The binder covers a mostly helical surface of a phage tail assembly chaperone from Hydrogenophaga sp., where exposed hydrophobic side chains lie among charged ones. The binder is a nanobody, with binding loops CDR1, CDR2 and CDR3.

Target sequence: MFNLTPSPTFRAQVPLSVPGSAKPLEVVFVFRHKTRSAMEKWLTRFVSGPSAEVLGEVIEGWELKRDGEAVEYSHTALAELCESYTPAMGEISDAYILEITRAKRKN

Starting nanobody: QVQLQESGGGLVQAGGSLRLSCAVSGITVDEALMYWYRQAPGKQRELVAIIIGDDMGAYADSAKGRFTISRDNTKNTVYLQMDNLKPEDTAVYYCNAANRRGSYWGQGTQVTVSS

Modelled complex:
Amino acid sequence: MFNLTPSPTFRAQVPLSVPGSAKPLEVVFVFRHKTRSAMEKWLTRFVSGPSAEVLGEVIEGWELKRDGEAVEYSHTALAELCESYTPAMGEISDAYILEITRAKRKN
Amino acid sequence: QVQLQESGGGLVQAGGSLRLSCAVSGITVDEALMYWYRQAPGKQRELVAIIIGDDMGAYADSAKGRFTISRDNTKNTVYLQMDNLKPEDTAVYYCNAANRRGSYWGQGTQVTVSS
């Protein structure tokens, strides 16, 4: 059933690059829904100064592991991910923006 | 095969203008996140602007009020109009496209702003 009130969150797979690997690893993130106007405001802030702090505003959680054990989502863990894997911030933000704006695939 | 080709760079005096173009093939610019980045010698690559959809875009603080990102869907091309250029804008400018299949980069075009 379509609901006029959107769910507060949605899940999306984020392809995270790993040095030395030809294929990215897909990691599920739980993202916060935003209205069009709230999304535009967030995007302006993110582009003006990309940071894990601003990126974290749109993330509720993830299914990330360390050595086979689940890593609980936190702002600190997100900052560690972005510091340890240089492409990760962009890969996460791209996935969020693509999913919430529903950009179409080219045929 | 996705290809991005930047052009329009060059040497310009401070206060001048340049228009960069990014011609895209293999994907459509209205179905991807389209970015401009730049990298000055000895510095990290930095985000300059993004355009998505018909009218959603944003700019880095260093570009606000001086640079304008736009696109032409019939030519499958993205532009960066750069006005009131400063020596600090000297960098290689890169076009980037991201969709669900991947992230794709052009080779870059050099912009040099002399005082």

All structures and outcomes here come from computation rather than measurement, so real binding may differ. Numbering is sequential along each chain, not an antibody scheme, and residues belong to the binder unless marked as the target's. Each variant is made from and compared with the baseline, the best design so far.

## Variant 1

What does Y35V/I52Y/D55E/R100V do to the starting design?

Prediction: It is expected to hurt greatly. Originally, Y35 hydrogen-bonds to target D94, I52 rests against target I97 and T101, and D55 and R100 form salt bridges with target R36 and E99, respectively. The variant cannot be placed reliably, so its contacts are unknown.

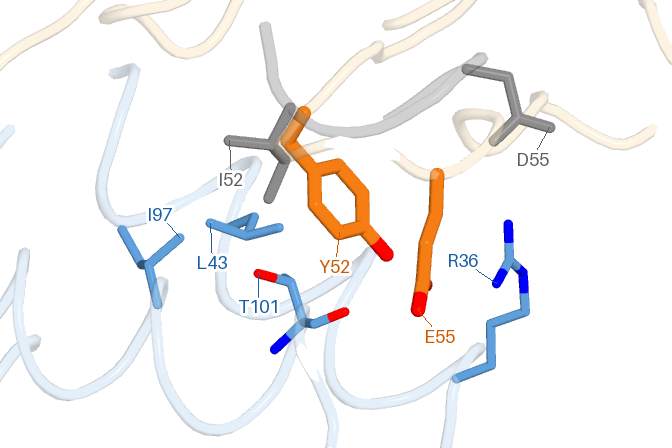
I52Y and D55E near target R36, I97 and T101, with old side chains gray, new ones orange and target residues blue. Throughout, dashed lines are the polar contacts of just the one model drawn; the text counts only contacts that most of the models share.

## Variant 2

How does A32S/G53P/N99D fare?

Prediction: The modelled interface improves, and this becomes the baseline. The changed residues make little or no contact, but I52 gains target L43, and D54 gains packing and a backbone hydrogen bond with target R36. Proline may steady CDR2, though its effect is not isolated.

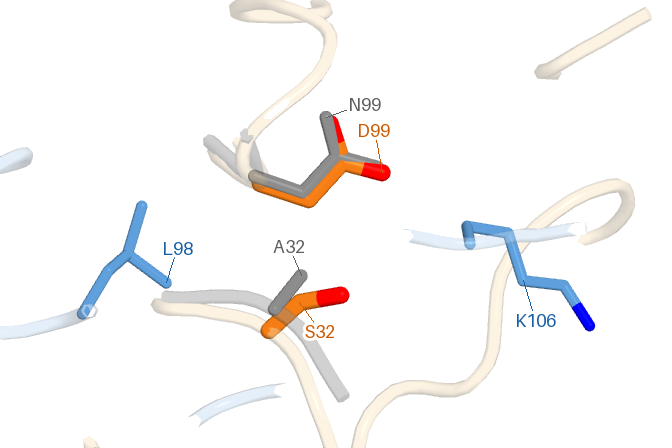
N99D and A32S, with target L98 and K106.

## Variant 3

What follows from G26S/I52P/A58L/A98Y?

Prediction: The variant scores far below the baseline. P52 loses target L43 and I97, L58 trades target V47 for E40, and D61 loses its hydrogen bond to target S48. Extra packing by Y98 apparently cannot compensate.

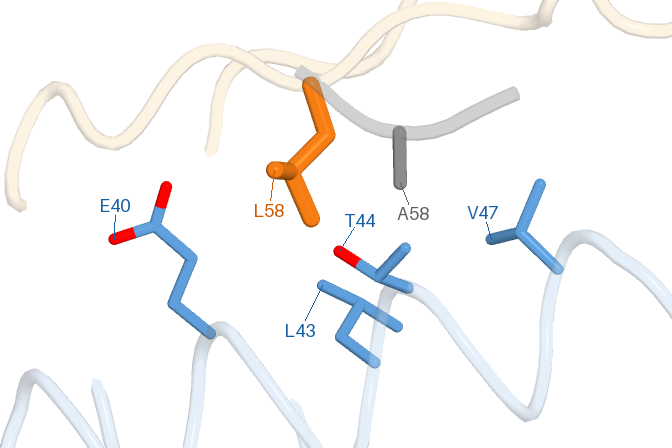
A58L beside target E40, L43 and V47.

## Variant 4

Does T28S/L33P/I52V/D99P help or hurt?

Prediction: It is expected to hurt. Position 33 loses target D94, while V52 and M56 no longer reach target L43. Thinner packing is a plausible cause, and the prolines may also constrain their loops unfavorably.

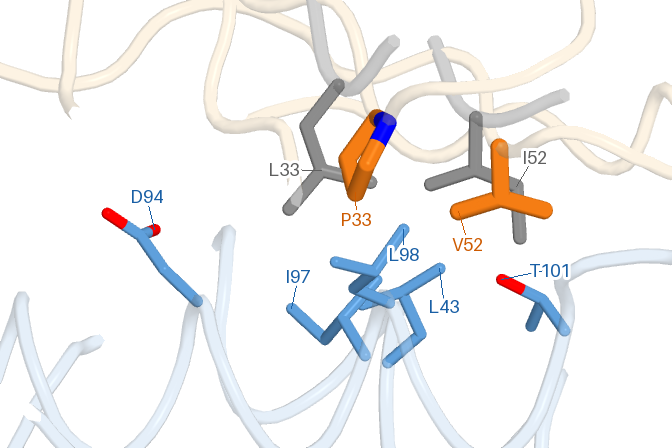
L33P and I52V, with target L43, D94 and I97.

## Variant 5

Where does I52V/D54G/D55G/A98V stand?

Prediction: It scores above the baseline and replaces it. V98 packs against target D94, which alanine only grazed. E31 gains a salt bridge to target R105, I50 reaches target I97, and P53 meets target R102. These gains seem to outweigh V52 keeping only target T101 and G54 giving up target R36; the flexible glycines may let CDR2 settle differently.

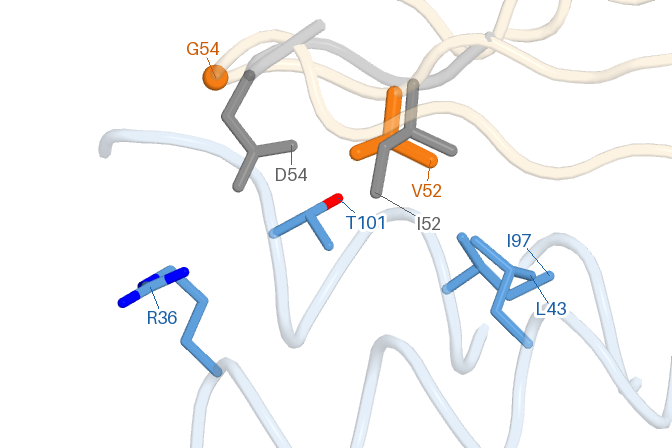
I52V and D54G near target R36, I97 and T101.

## Variant 6

What is the effect of E31Q/A58Y/V98L?

Prediction: The predicted effect is strongly negative. Neutral Q31 cannot keep the salt bridge to target R105. Y58 adds target T44, but the binder shifts, separating I50 from target L43 and P53 from target T101 and R102. The ring may need too much room.

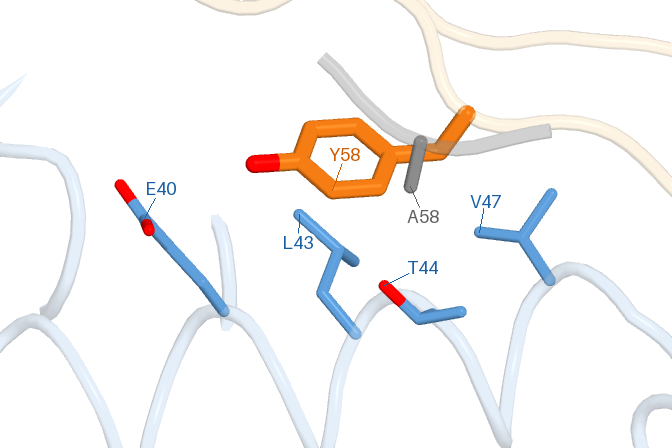
A58Y beside target L43, T44 and V47.

## Variant 7

How does the interface respond to E31W/Y35N/P53H?

Prediction: The modelled interface deteriorates. W31 replaces the salt bridge to target R105 with packing, and H53 leaves target T101 and R102 for A103. N35 loses the hydrogen bond to target D94, probably because asparagine is too short.

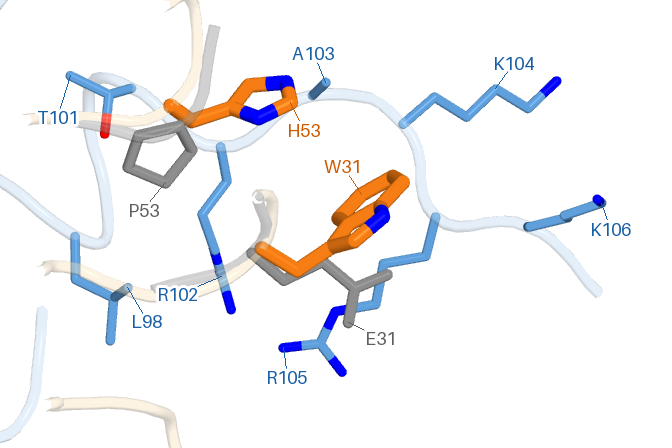
E31W and P53H along target T101 to K106.

## Variant 8

What happens with D30K/L33F/Y35F/I50D?

Prediction: It scores far below the baseline, with no dependable binding arrangement. F35 lacks the hydroxyl that bonds to target D94, and D50 puts a charge where isoleucine meets hydrophobic target L43 and I97. Either could contribute.

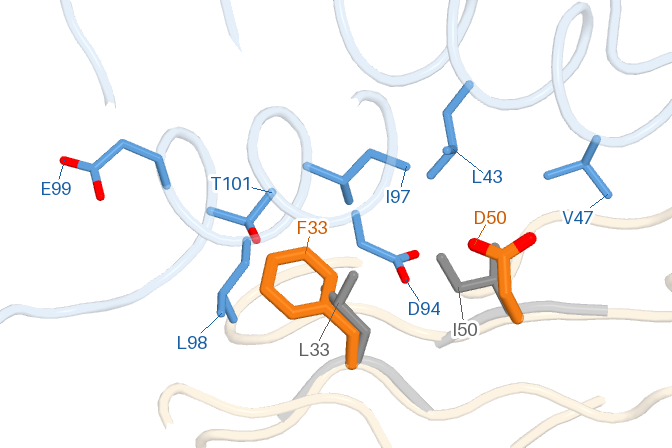
L33F and I50D laid onto the baseline pose, near target L43, D94 and I97.

## Variant 9

How does P53G/G54D/V98G compare?

Prediction: The predicted effect is negative. D54 regains a salt bridge to target R36, but G53 gives up target T101 and R102, and G98 only brushes target D94 and L98. E31 also loses its salt bridge. The restored charge pair seems insufficient to offset these losses.

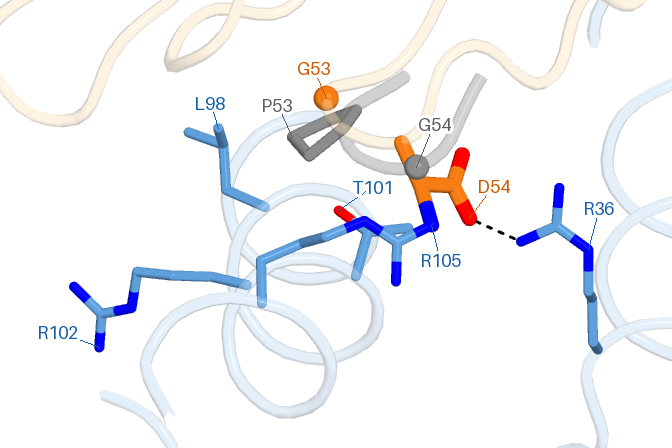
P53G and G54D, with target R36, T101 and R102.

## Variant 10

What comes of V52S/M56F/A58Y?

Prediction: The modelled interface deteriorates sharply. S52 keeps target T101, but F56 moves from target M39 and E40 to R36. Y58 takes over those two partners and leaves target V47, while I50 loses target I97. Two added rings may crowd this face of CDR2.

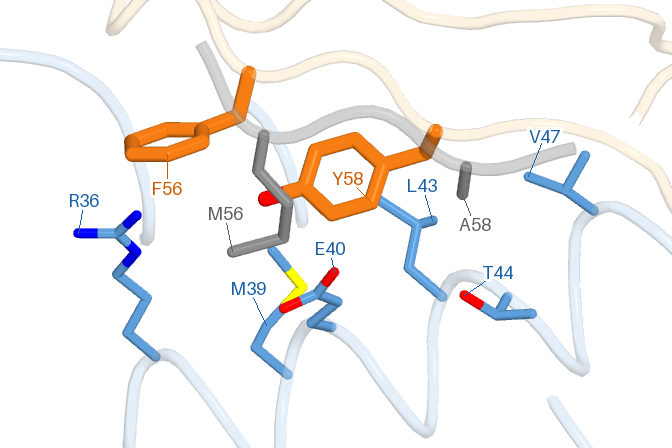
A58Y and M56F near target R36, M39, E40 and L43.

## Variant 11

Is I50G/Y59F/V98R a gain or a loss?

Prediction: The changes are expected to hurt. R98 forms a salt bridge with target D94, yet Y35 loses its hydrogen bond there, perhaps through competition. Glycine at 50 leaves no side chain to cover target L43 and I97.

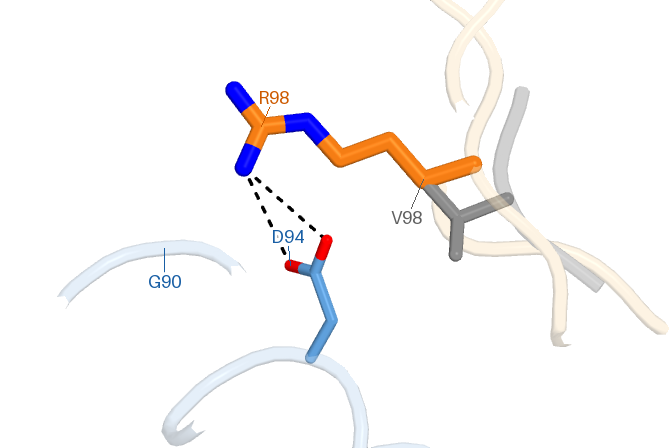
V98R beside target G90 and D94.

## Variant 12

What does I50N/A58T/Y59N do?

Prediction: It scores well below the baseline. Polar N50 only skims the hydrophobic patch that isoleucine covers, and T58 exchanges target L43 for T44. The links from E31 to target R105 and D61 to target S48 also disappear. The patch probably prefers nonpolar partners.

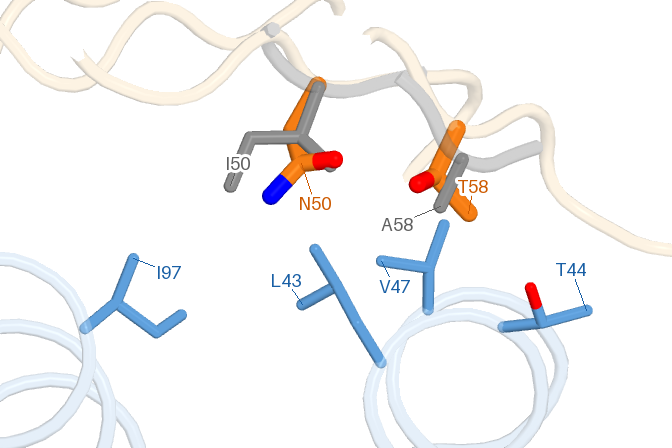
A58T and I50N, with target L43, V47 and I97.

## Variant 13

How does Y35N/Y59K/D99F turn out?

Prediction: The predicted effect is large and negative. N35 again fails to hydrogen-bond to target D94, E31 loses its salt bridge, and I50 leaves target I97. Positions 59 and 99 have little contact before or after, so their share is unclear.

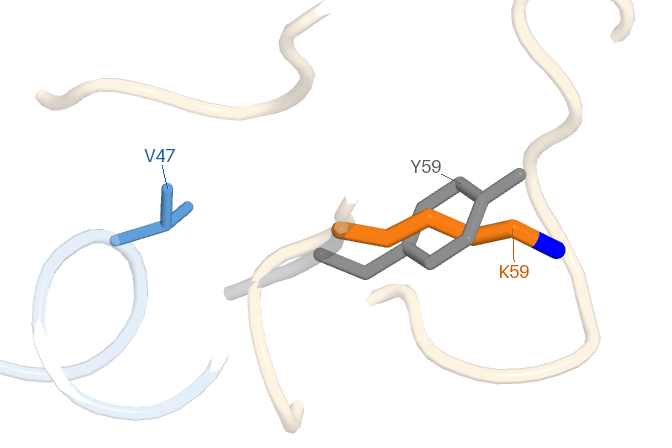
Y59K near target V47.

## Variant 14

Where does L33F/A58L/D99Y/R100D land?

Prediction: It scores far below the baseline, and the binder sits differently. F33 keeps leucine's partners, but L58 abandons target L43 and V47 for E40. D100 removes a positive charge near target R102, which might seem useful, but also loses the packing there.

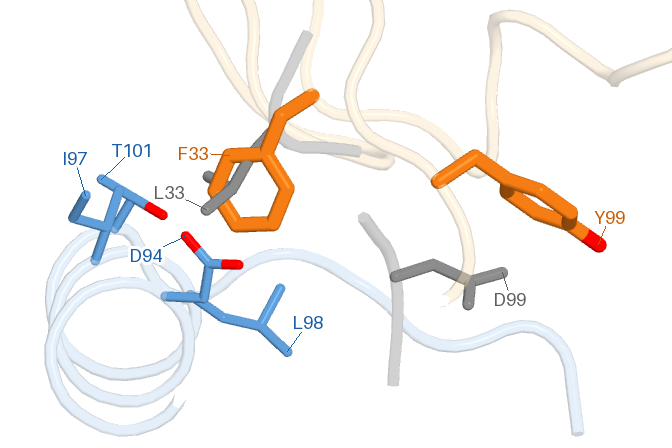
L33F and D99Y, with target D94, I97 and L98.

## Variant 15

What results from E31W/I50L/P53R/A58W?

Prediction: The set is expected to hurt badly. W58 gains hydrogen bonds to target T44 and the backbone of target E40. However, W31 loses the salt bridge, L50 swaps target I97 for V47, and R53 leaves target T101 and R102. Richer contact at one position need not improve the whole.

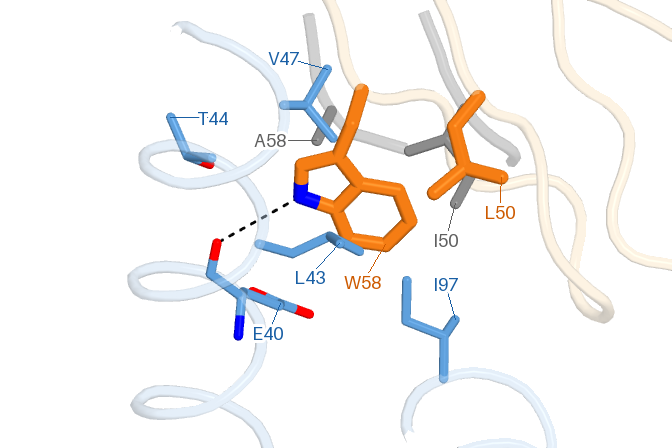
A58W and I50L near target E40, T44 and I97.

## Variant 16

Does E31N/A58F/D99Y help or hurt?

Prediction: The modelled interface deteriorates. N31 loses the salt bridge to target R105, although R101 finds one with target E26. F58 spreads onto target E40 and T44 while I50 loses target L43, suggesting that the ring displaces its neighbor.

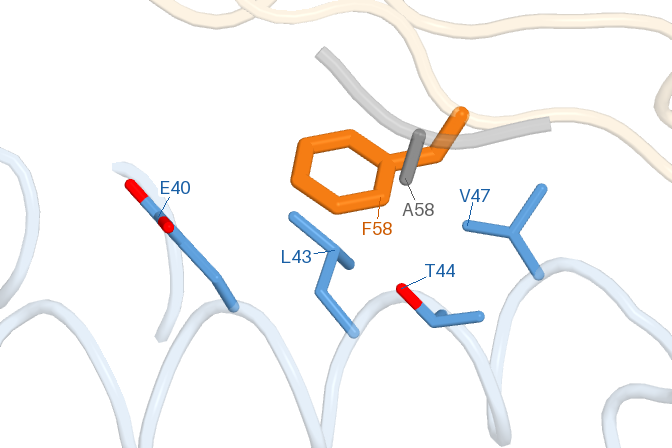
A58F beside target E40, L43, T44 and V47.

## Variant 17

How does L33Y/I50L/P53T fare?

Prediction: The predicted effect is strongly negative. All three original residues pack against the target stretch from D94 to R102. The variant's placement is too uncertain for contacts to explain the result.

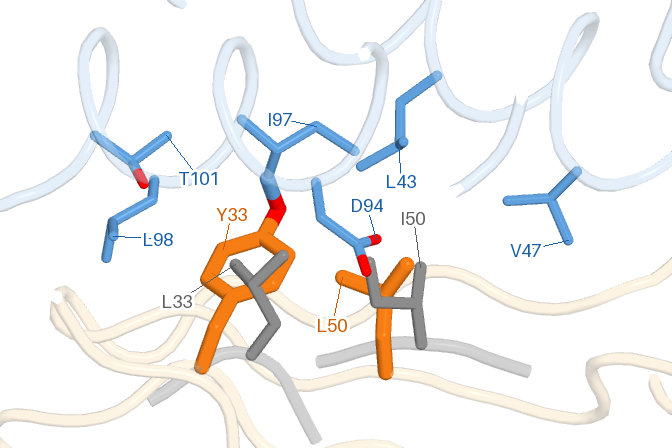
L33Y and I50L, with target L43, I97 and L98.

## Variant 18

What happens with L33R/M56F/Y59L?

Prediction: The modelled interface deteriorates markedly. R33 gains a salt bridge to target D94, F56 packs more widely, and L59 makes a backbone hydrogen bond to target E40. The costs appear greater: R33 loses target L98, I50 loses target I97, P53 loses target R102, and E31's salt bridge breaks.

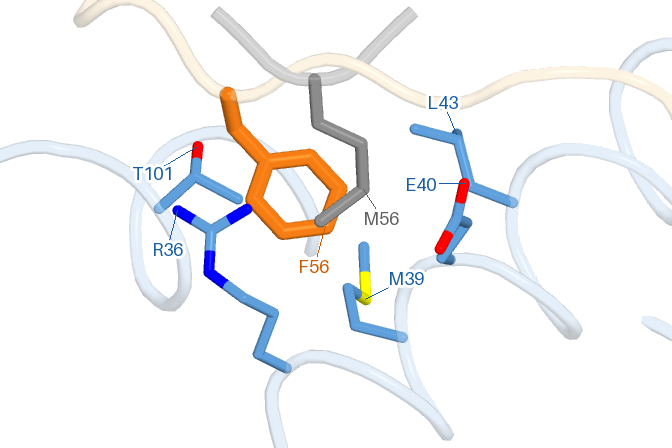
M56F among target R36, M39, E40, L43 and T101.

## Variant 19

What is the effect of L33F/Y35N/A58F?

Prediction: The variant scores below the baseline. The binder adopts another orientation, with F33 keeping its partners, N35 away from target D94, and F58 off target V47. Losing a hydrogen bond while adding bulk may drive the move.

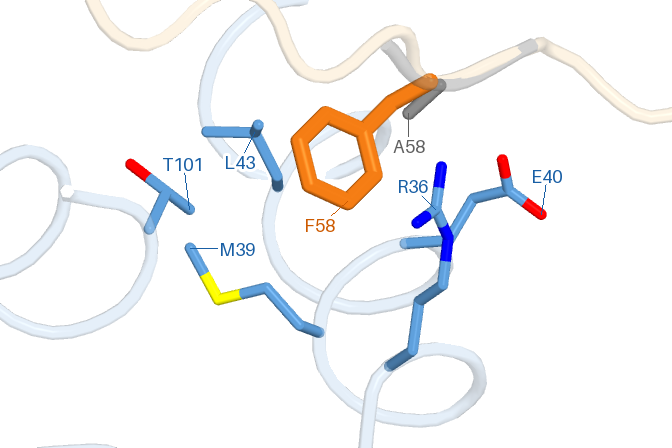
A58F near target M39, E40, L43 and T101, with the old binder laid onto the new pose.

## What the target wants

The best design is variant 5, which scores far above the start and has a confidently predicted interface. It carries A32S/I52V/G53P/D54G/D55G/A98V/N99D.

Final nanobody: QVQLQESGGGLVQAGGSLRLSCAVSGITVDESLMYWYRQAPGKQRELVAIIVPGGMGAYADSAKGRFTISRDNTKNTVYLQMDNLKPEDTAVYYCNAVDRRGSYWGQGTQVTVSS

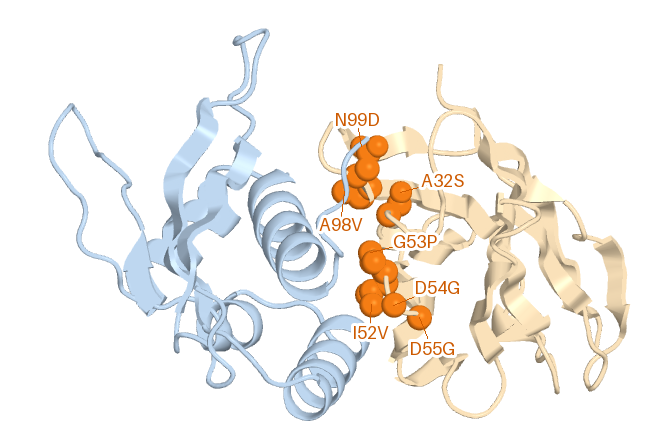
The final complex, with the target pale blue, the binder pale orange and side chains that differ from the start as orange spheres.

Because changes always come in groups, preferences at single positions are inferences. The predictions favor a closely fitting nonpolar center: L33 on target D94, I97 and L98, I50 spanning target L43 and I97, and small A58 on target L43 and V47. Around it, L47 covers target V47, M56 meets target M39 and E40, and V98 rests on target D94. Compact V52 and P53, followed by two glycines, suit the surface at target T101 and R102.

They also favor polar side chains with the reach and charge to match their partners: Y35 hydrogen-bonding to target D94, acidic E31 pairing with target R105, and framework D61 and K64 bonding to target S48. A salt bridge to target R36 appears dispensable.

The predictions disfavor variants that enlarge position 58, replace L33, I50 or P53, put a ring at 56, or remove the hydroxyl of Y35 or the charge of E31, even when new contacts form elsewhere.